Side-chain edits in an antibody Fv against a putative pterin-4-alpha-carbinolamine dehydratase

The target is a putative pterin-4-alpha-carbinolamine dehydratase from Pseudomonadota.

Target sequence: MMDTPLTQRRCHELHGAPDHLTQARVMELIGQLHPDWKLGPHGDAIVREFRFKKFHEGMMFANAVAWVAERENHHPELRLRYNSCAVHFRTHSVGGLSENDFICAAKIDALLAG

Starting Fv, with heavy chain (HC) and light chain (LC) each numbered sequentially: VH: QVQLQESGPGLVKPSETLSLTCTVSGFINSKDALHWVRQAPGKGLEWLGVIIRRTIPYYNTPFTSRLTISVDTSKNQFSLKLSSVTAADTAVYYCARGRNFLIEHWGQGTLVTVSS VL: EIVLTQSPDFQSVTPKEKVTITCRASQSVIFALHWYQQKPDQSPKLLIKHTDVLMSGIPSRFSGSGSGTDFTLTINSLEAEDAATYYCQQGYSKQPTFGQGTKLEIK

The predicted pose of the binder on its target:
């Protein structure tokens, strides 16, 4: 790795098409995330489902995710269920995935590492 | 240059535990995915399992009750233990290194024969 | 389980000819499809990762294409050293799987 780790980067202003990641770059970046992150069925989003024993734990996790999203000014779609929370990142302004999706995903991974 | 080297006994008795070690040249970093794959004589490749980020194991479903993969970062080694072996477990065993579920580099393989 | 079915299982080919090997997945793997070459009595070697990214040191006569469920490995001008068994592998799921293999021999 010749770059700064994703968790040490900050989300940046996006300028449309130039910030749309290529397929090759997406595959490289998803390899740097926790293995539970998957490409969505159209390859334009990344998703990880987090499981919990109690609804309260999932809600606390969702709030921690919200903190990361607000700080980075890049927001996921969250799907909260009784014992899970699915975190979806995509970047509508580029029509797919941008580096910001991966930066935020990596920071969310770090929330659970401690 | 060989980046991974399997070692262990080439002959194992039925019902015993097959134990192999893979030595990684360099060091095992926090992004490594460390795989075991086997190939029975004259057959195709069969993925056995992986340990990712030194702590997260995934095992091929038929092996979940018999297979353990572990890492010793201080020795730059990871290991495979397959319990209750039968003749069906006779194969060349490869250790491999990659990233998540992509396998990039393979060891040379070691033949393990399960026989009385 | 995502099953990968390769075609053909076996092919005998003349040097300099174009060879196409297909890999069909039982469900979409998006672009997480990789190709390996295994020469007799050797370890597999990664040729192409992520559908179409040629690994360093692999001759440019090798290429990959496809997406979703249908993938192709192409050898544009076969050389004698390309006699080997070729495997596709999906890395999309937490249960990686290999195709059954395609054996190429030189006539």
């Amino acid at each position: 790795m010749m770059d700064t780790p994703l968790t040490q980067r900050r989300c940046h202003e996006l300028h449309g098409a130039p910030d749309h990641l290529t397929q090759a770059r997406v595959m490289e970046l998803i390899g740097q995330l926790h293995p539970d992150w998957k490409l969505g069925p159209h390859g334009d989003a990344i998703v990880r489902e987090f499981r919990f024993k109690k609804f309260h734990e999932g809600m606390m996790f969702a709030n921690a995710v919200a903190w990361v999203a607000e700080r980075e000014n890049h927001h996921p779609e969250l799907r909260l269920r009784y014992n899970s929370c699915a975190v979806h990142f995509r970047t509508h302004s580029v029509g797919g995935l941008s580096e910001n999706d991966f930066i935020c995903a990596a920071k969310i991974d770090a929330l659970l590492a401690g | 240059q060989v980046q991974l080297q399997e070692s262990g006994p080439g002959l194992v008795k039925p019902s015993e535990t097959l134990s192999l070690t893979c030595t990684v040249s360099g060091f095992i970093n926090s992004k490594d995915a460390l795989h075991w794959v086997r190939q029975a004589p004259g057959k195709g490749l069969e993925w056995l399992g992986v340990i990712i980020r030194r702590t997260i194991p995934y095992y091929n479903t038929p092996f979940t009750s018999r297979l353990t993969i572990s890492v010793d970062t201080s020795k730059n080694q990871f290991s495979l233990k397959l319990s209750s072996v039968t003749a069906a477990d006779t194969a060349v065993y490869y250790c491999a290194r990659g990233r998540n579920f992509l396998i990039e580099h393979w060891g040379q393989g070691t033949l393990v024969t399960v026989s009385s | 389980e995502i099953v990968l079915t390769q075609s053909p299982d076996f092919q005998s080919v003349t040097p300099k000819e174009k060879v196409t090997i297909t890999c069909r997945a039982s469900q979409s793997v998006i672009f997480a499809l990789h190709w390996y070459q295994q020469k007799p009595d050797q370890s597999p070697k990664l040729l192409i990762k992520h559908t179409d990214v040629l690994m360093s040191g692999i001759p440019s006569r090798f290429s990959g294409s496809g997406s979703g469920t249908d993938f192709t490995l192409t050898i544009n001008s076969l050389e004698a050293e390309d006699a080997a068994t070729y495997y596709c592998q999906q890395g999309y799921s937490k249960q990686p799987t290999f195709g059954q293999g395609t054996k190429l021999e030189i006539k």

All structures and changes in binding described here are computational predictions, unconfirmed by measurement.

1. HC R53Y, in CDR-H2, makes predicted affinity fall sharply from the starting design, which is the first baseline. HC Arg53 hydrogen-bonds to the backbone of target Gln32 and Leu33, whereas the tyrosine mutant cannot be placed reliably on the target. A rigid phenol probably cannot stand in for a flexible guanidinium donor.

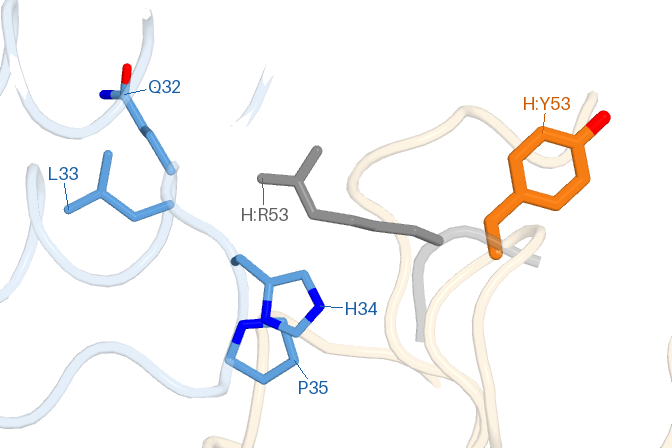
HC R53Y beside target Gln32, Leu33, His34 and Pro35, with the old side chain gray, the new one orange and target residues blue. In every panel, a dashed line is a polar contact in that particular model; the text follows the consensus of the predictions, so the two can differ.

2. With HC R53S, computed binding goes far down. No dependable model of the complex emerges to show what replaces the arginine's bonds to target Gln32 and Leu33. Serine can donate a hydrogen bond but is probably too short to reach this backbone.

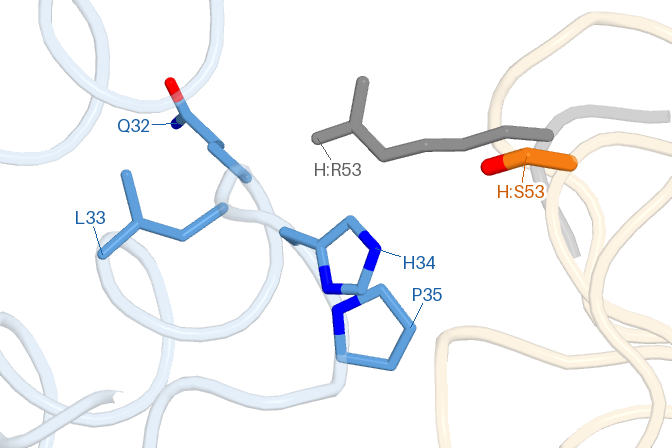
HC R53S beside target Gln32, Leu33, His34 and Pro35.

3. LC Y92N, in CDR-L3, leaves predicted affinity about the same and is not kept. The tyrosine lies against target Lys38 and hydrogen-bonds to the Leu39 backbone, while asparagine makes no lasting contact. Elsewhere, LC Phe31 gains target Met27 and LC Ile30 loses target Pro41. The tyrosine's contacts appear either dispensable or offset by this rearrangement.

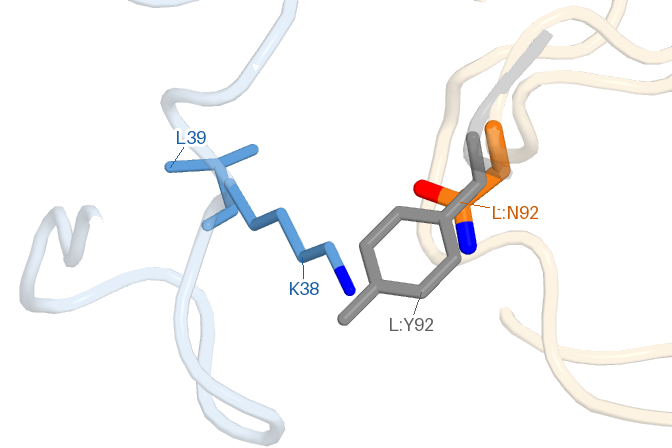
LC Y92N with target Lys38 and Leu39.

4. HC R99D, in CDR-H3, is expected to reduce affinity greatly. The arginine only grazes target Gly31, yet the mutant's binding mode is uncertain. So slight a contact does not explain the loss; reversing the charge may disturb the loop or its electrostatic fit to the target.

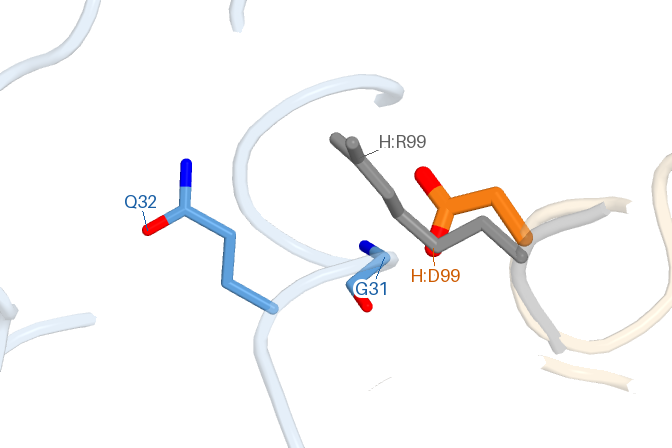
HC R99D near target Gly31 and Gln32.

5. With LC I30V, in CDR-L1, predicted affinity rises, and the mutant becomes the baseline. Valine retains the isoleucine's packing against target Leu39 and Pro41, and neighbouring LC Phe31 now reaches target Met27. Trimming one carbon may let the loop settle more closely while preserving its nonpolar surface.

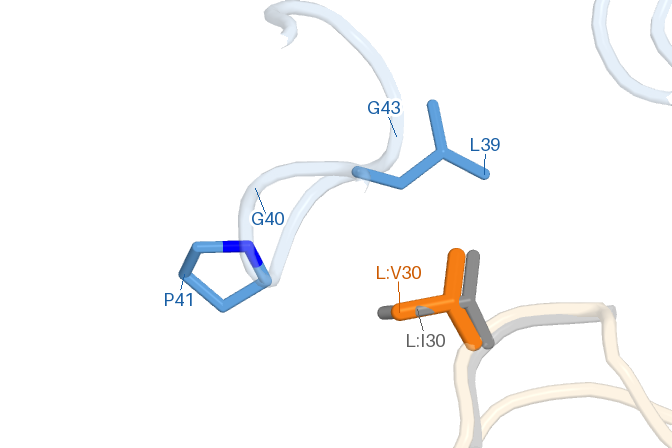
LC I30V with target Leu39, Gly40, Pro41 and Gly43.

6. HC I52M, in CDR-H2, sends computed binding steeply down. The isoleucine rests on target Pro35, and the methionine mutant yields no trustworthy bound structure. Both side chains are hydrophobic, which suggests that a compact, branched shape matters against the proline ring.

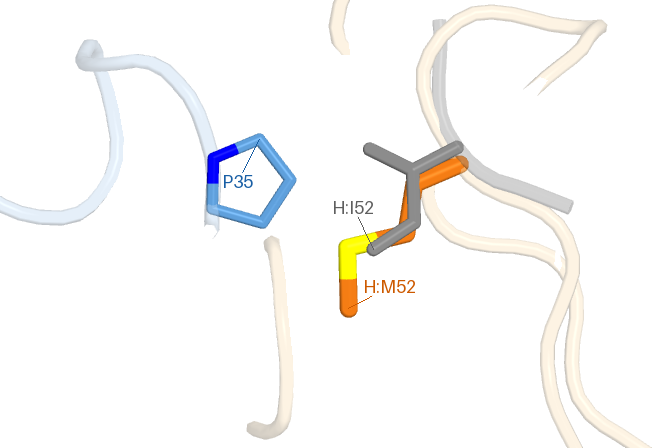
HC I52M beside target Pro35.

7. For HC N100L, in CDR-H3, predicted affinity falls a long way. The asparagine hydrogen-bonds to the backbone of target Leu33 and touches Pro35; with leucine, the complex is too uncertain to assign contacts. Leucine is similar in size but lacks the amide, so it may leave a backbone group buried without a partner.

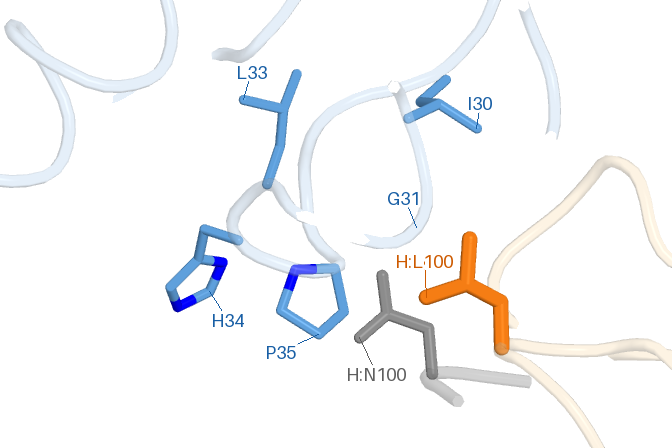
HC N100L among target Ile30, Gly31, Leu33, His34 and Pro35.

8. LC H50I, in CDR-L2, is expected to reduce affinity severely. The histidine sits against target Met27, and the mutant has no well-defined position on the target. Although isoleucine might seem a natural partner for methionine, the site may need the flatness or polarity of an imidazole.

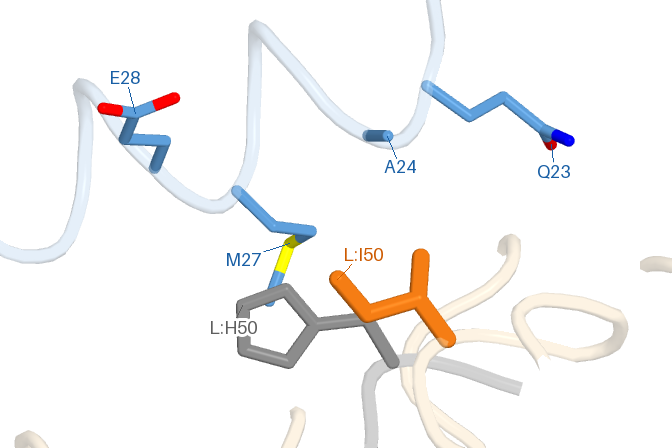
LC H50I with target Gln23, Ala24, Met27 and Glu28.

9. With HC N100V, computed binding goes down sharply. The mutant gives no reliable complex, and its side chain cannot reproduce the asparagine's hydrogen bond to target Leu33. Together with the leucine mutant, this suggests that nonpolar surface beside target Pro35 is not enough at this position.

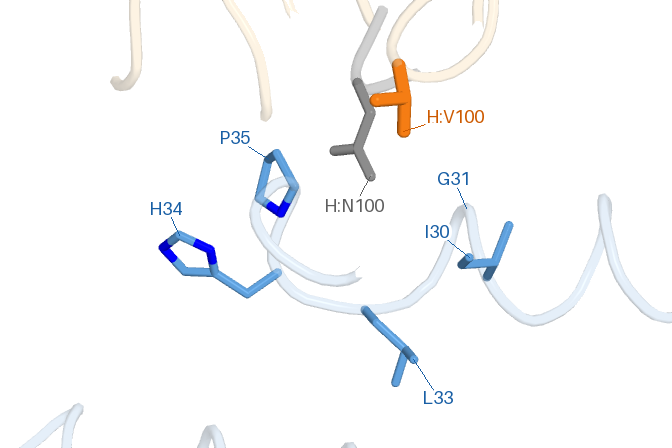
HC N100V among target Ile30, Gly31, Leu33, His34 and Pro35.

10. HC Y58K, in CDR-H2, causes a large fall in predicted affinity. Tyrosine both packs against target Pro35 and hydrogen-bonds to Asp36. Lysine could in principle pair with that aspartate, but no convincing bound arrangement appears. A positive charge seems a poor substitute for a ring that holds a hydroxyl in place.

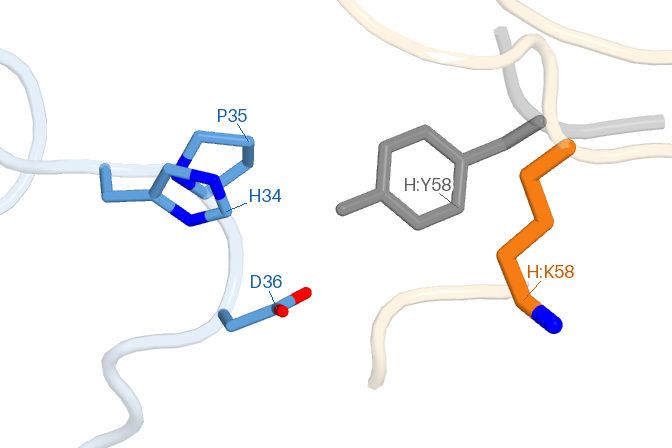
HC Y58K beside target His34, Pro35 and Asp36.

11. With LC Y92E, computed binding is essentially unchanged, and the baseline stands. The tyrosine's packing against target Lys38 and Leu39 and its bond to the Leu39 backbone give way to a hydrogen bond from the glutamate's own backbone to Lys38. HC Ile56 also loses target Pro35, HC Tyr58 its bond to target Asp36, and LC Val30 its contact with target Leu39. The contacts do not explain why these losses cost so little.

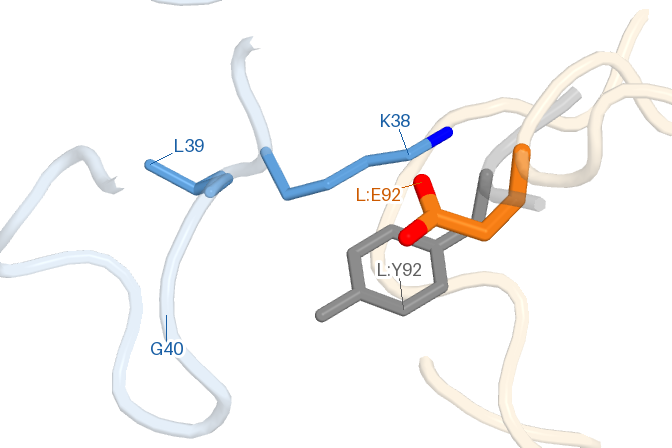
LC Y92E with target Lys38, Leu39 and Gly40.

12. HC R53I is expected to reduce affinity. The bonds to the backbone of target Gln32 and Leu33 disappear, isoleucine finds no stable partner, and HC Ile56 loses its packing against target His34 and Pro35. The missing donor is a likely cause, though it does not explain why the penalty is milder than with tyrosine or serine.

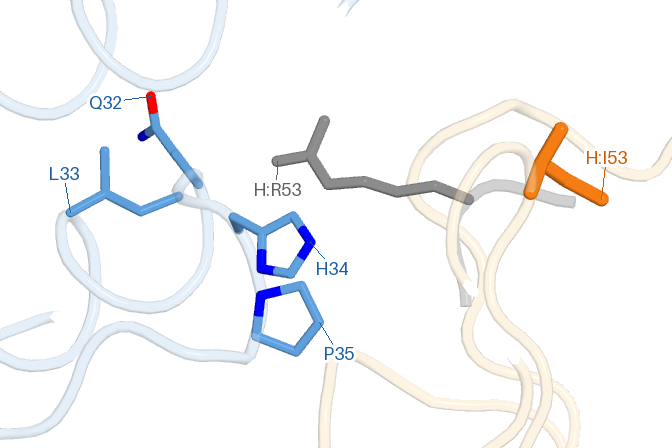
HC R53I beside target Gln32, Leu33, His34 and Pro35.

13. For LC Y92V, predicted affinity falls steeply. Valine keeps none of the tyrosine's contacts with target Lys38 and Leu39. That alone is an insufficient explanation, because asparagine also gives up its contacts and is tolerated. Valine's beta branch, or its lack of a polar group, may suit this loop poorly.

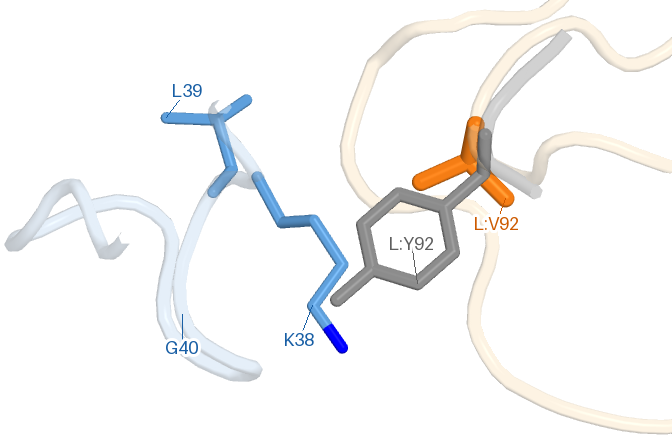
LC Y92V with target Lys38, Leu39 and Gly40.

14. LC K94N, in CDR-L3, is expected to enhance affinity greatly, and it joins LC I30V in the baseline. Lysine lies against target Asp36 and forms a salt bridge with it; asparagine hydrogen-bonds to both Asp36 and Lys38. HC Arg99 now packs against target Gly31 and the LC Tyr92 backbone bonds to target Lys38, while HC Ile56 loses target Pro35. A neutral amide, both donor and acceptor, probably suits the neighbouring acid and base better than a cation that attracts one and repels the other.

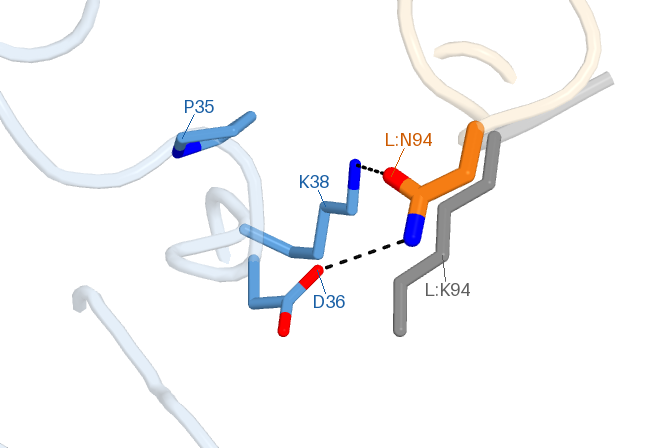
LC K94N with target Pro35, Asp36 and Lys38.

15. When HC R53S is made on this baseline, computed binding again goes far down. Serine holds no persistent contact in place of the bonds to target Gln32 and Leu33. HC Lys31 picks up the Gln32 backbone, but LC Phe31 loses target Leu39, and framework LC Lys49 loses its salt bridge to target Glu28. The arginine may therefore help to orient the whole Fv.

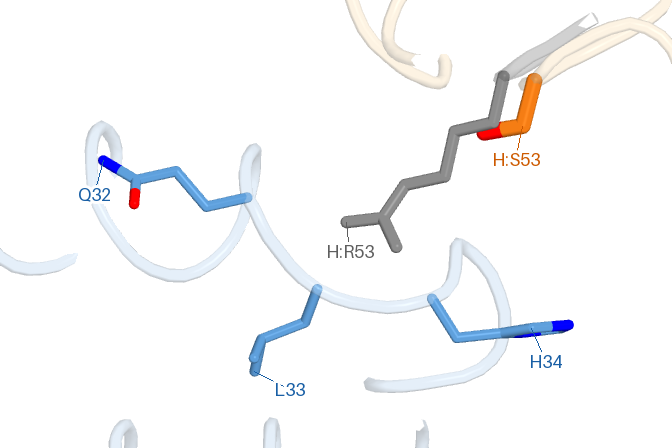
HC R53S beside target Gln32, Leu33 and His34.

16. With LC V30Y, predicted affinity falls. Tyrosine preserves the valine's contact with target Leu39 and adds Gly43, but LC Phe31 no longer touches Leu39. The larger ring may crowd its neighbour, consistent with valine also being preferred to isoleucine here.

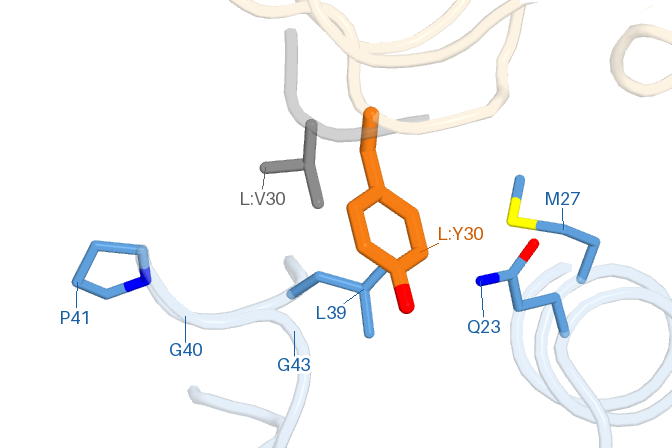
LC V30Y with target Gln23, Met27, Leu39, Gly40, Pro41 and Gly43.

17. HC F101W, in CDR-H3, leaves computed binding roughly level and is not carried forward. Either ring packs against target Pro35, and tryptophan also hydrogen-bonds to that residue's backbone. LC Phe31 meanwhile loses target Leu39, which may cancel any benefit from the new bond.

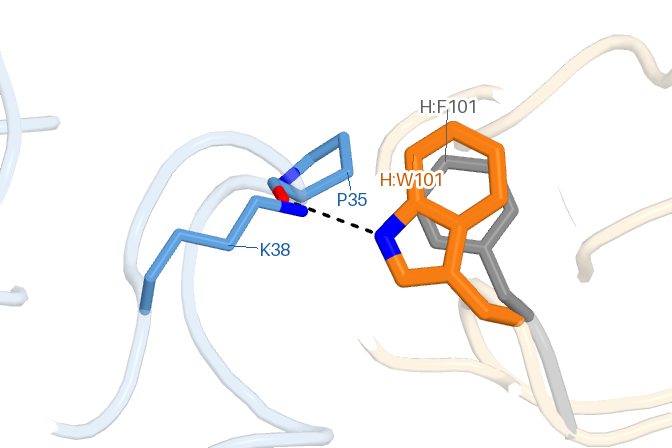
HC F101W near target Pro35 and Lys38.

18. With LC F31W, in CDR-L1, computed binding goes up, and the edit is kept. Phenylalanine touches target Gln23, Met27 and Leu39. Tryptophan retains these, extends to Val26 and Gly43, and hydrogen-bonds to Gln23, while LC Val30 regains target Pro41. The indole seems to cover this largely nonpolar patch more fully and to offer a donor at its polar edge.

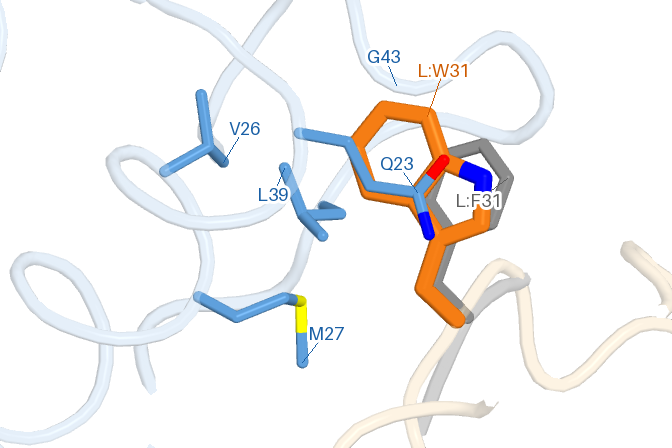
LC F31W with target Gln23, Val26, Met27, Leu39 and Gly43.

The best design is LC I30V + F31W + K94N, with the HC unchanged. Its predicted affinity is far above that of the start, and its interface is modelled with confidence.

Final sequence: VH: QVQLQESGPGLVKPSETLSLTCTVSGFINSKDALHWVRQAPGKGLEWLGVIIRRTIPYYNTPFTSRLTISVDTSKNQFSLKLSSVTAADTAVYYCARGRNFLIEHWGQGTLVTVSS VL: EIVLTQSPDFQSVTPKEKVTITCRASQSVVWALHWYQQKPDQSPKLLIKHTDVLMSGIPSRFSGSGSGTDFTLTINSLEAEDAATYYCQQGYSNQPTFGQGTKLEIK

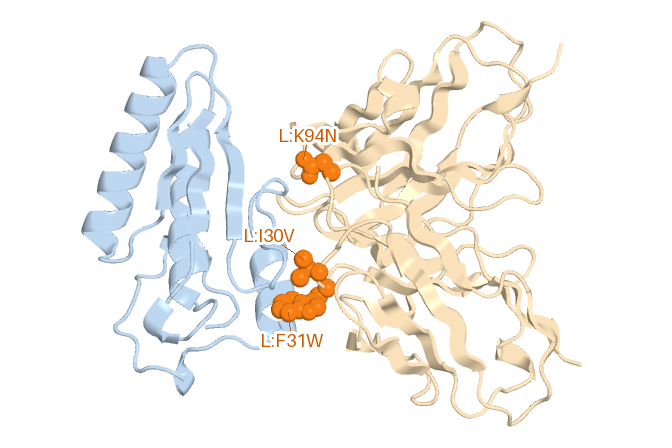
The final complex, with the target pale blue, the binder pale orange and the side chains of LC I30V + F31W + K94N as orange spheres.

The predictions favor a binder that surrounds the target loop from Leu33 to Pro41 and leans on the preceding helix. On the HC, they favor Arg53 and Asn100 as hydrogen-bond partners for the target backbone at Gln32 and Leu33. Target Pro35 is best enclosed by branched HC Ile52, by HC Tyr58, which also bonds to target Asp36, and by an aromatic ring at HC 101, either phenylalanine or tryptophan. HC Arg99 is worth retaining despite its modest contact with target Gly31.

On the LC, the predictions favor small, nonpolar Val30 beside broad, aromatic Trp31, which spans the target's helix and loop. They also favor LC His50 against target Met27, and neutral LC Asn94 between target Asp36 and Lys38. LC 92 accepts tyrosine, asparagine or glutamate.

The edits to avoid, all expected to reduce affinity, are those that remove the guanidinium at HC 53, put aliphatic residues at HC 100 or LC 50, or reverse the charge at HC 99. Methionine at HC 52, lysine at HC 58 or LC 94, a bulky ring at LC 30 and valine at LC 92 are likewise disfavored in the models.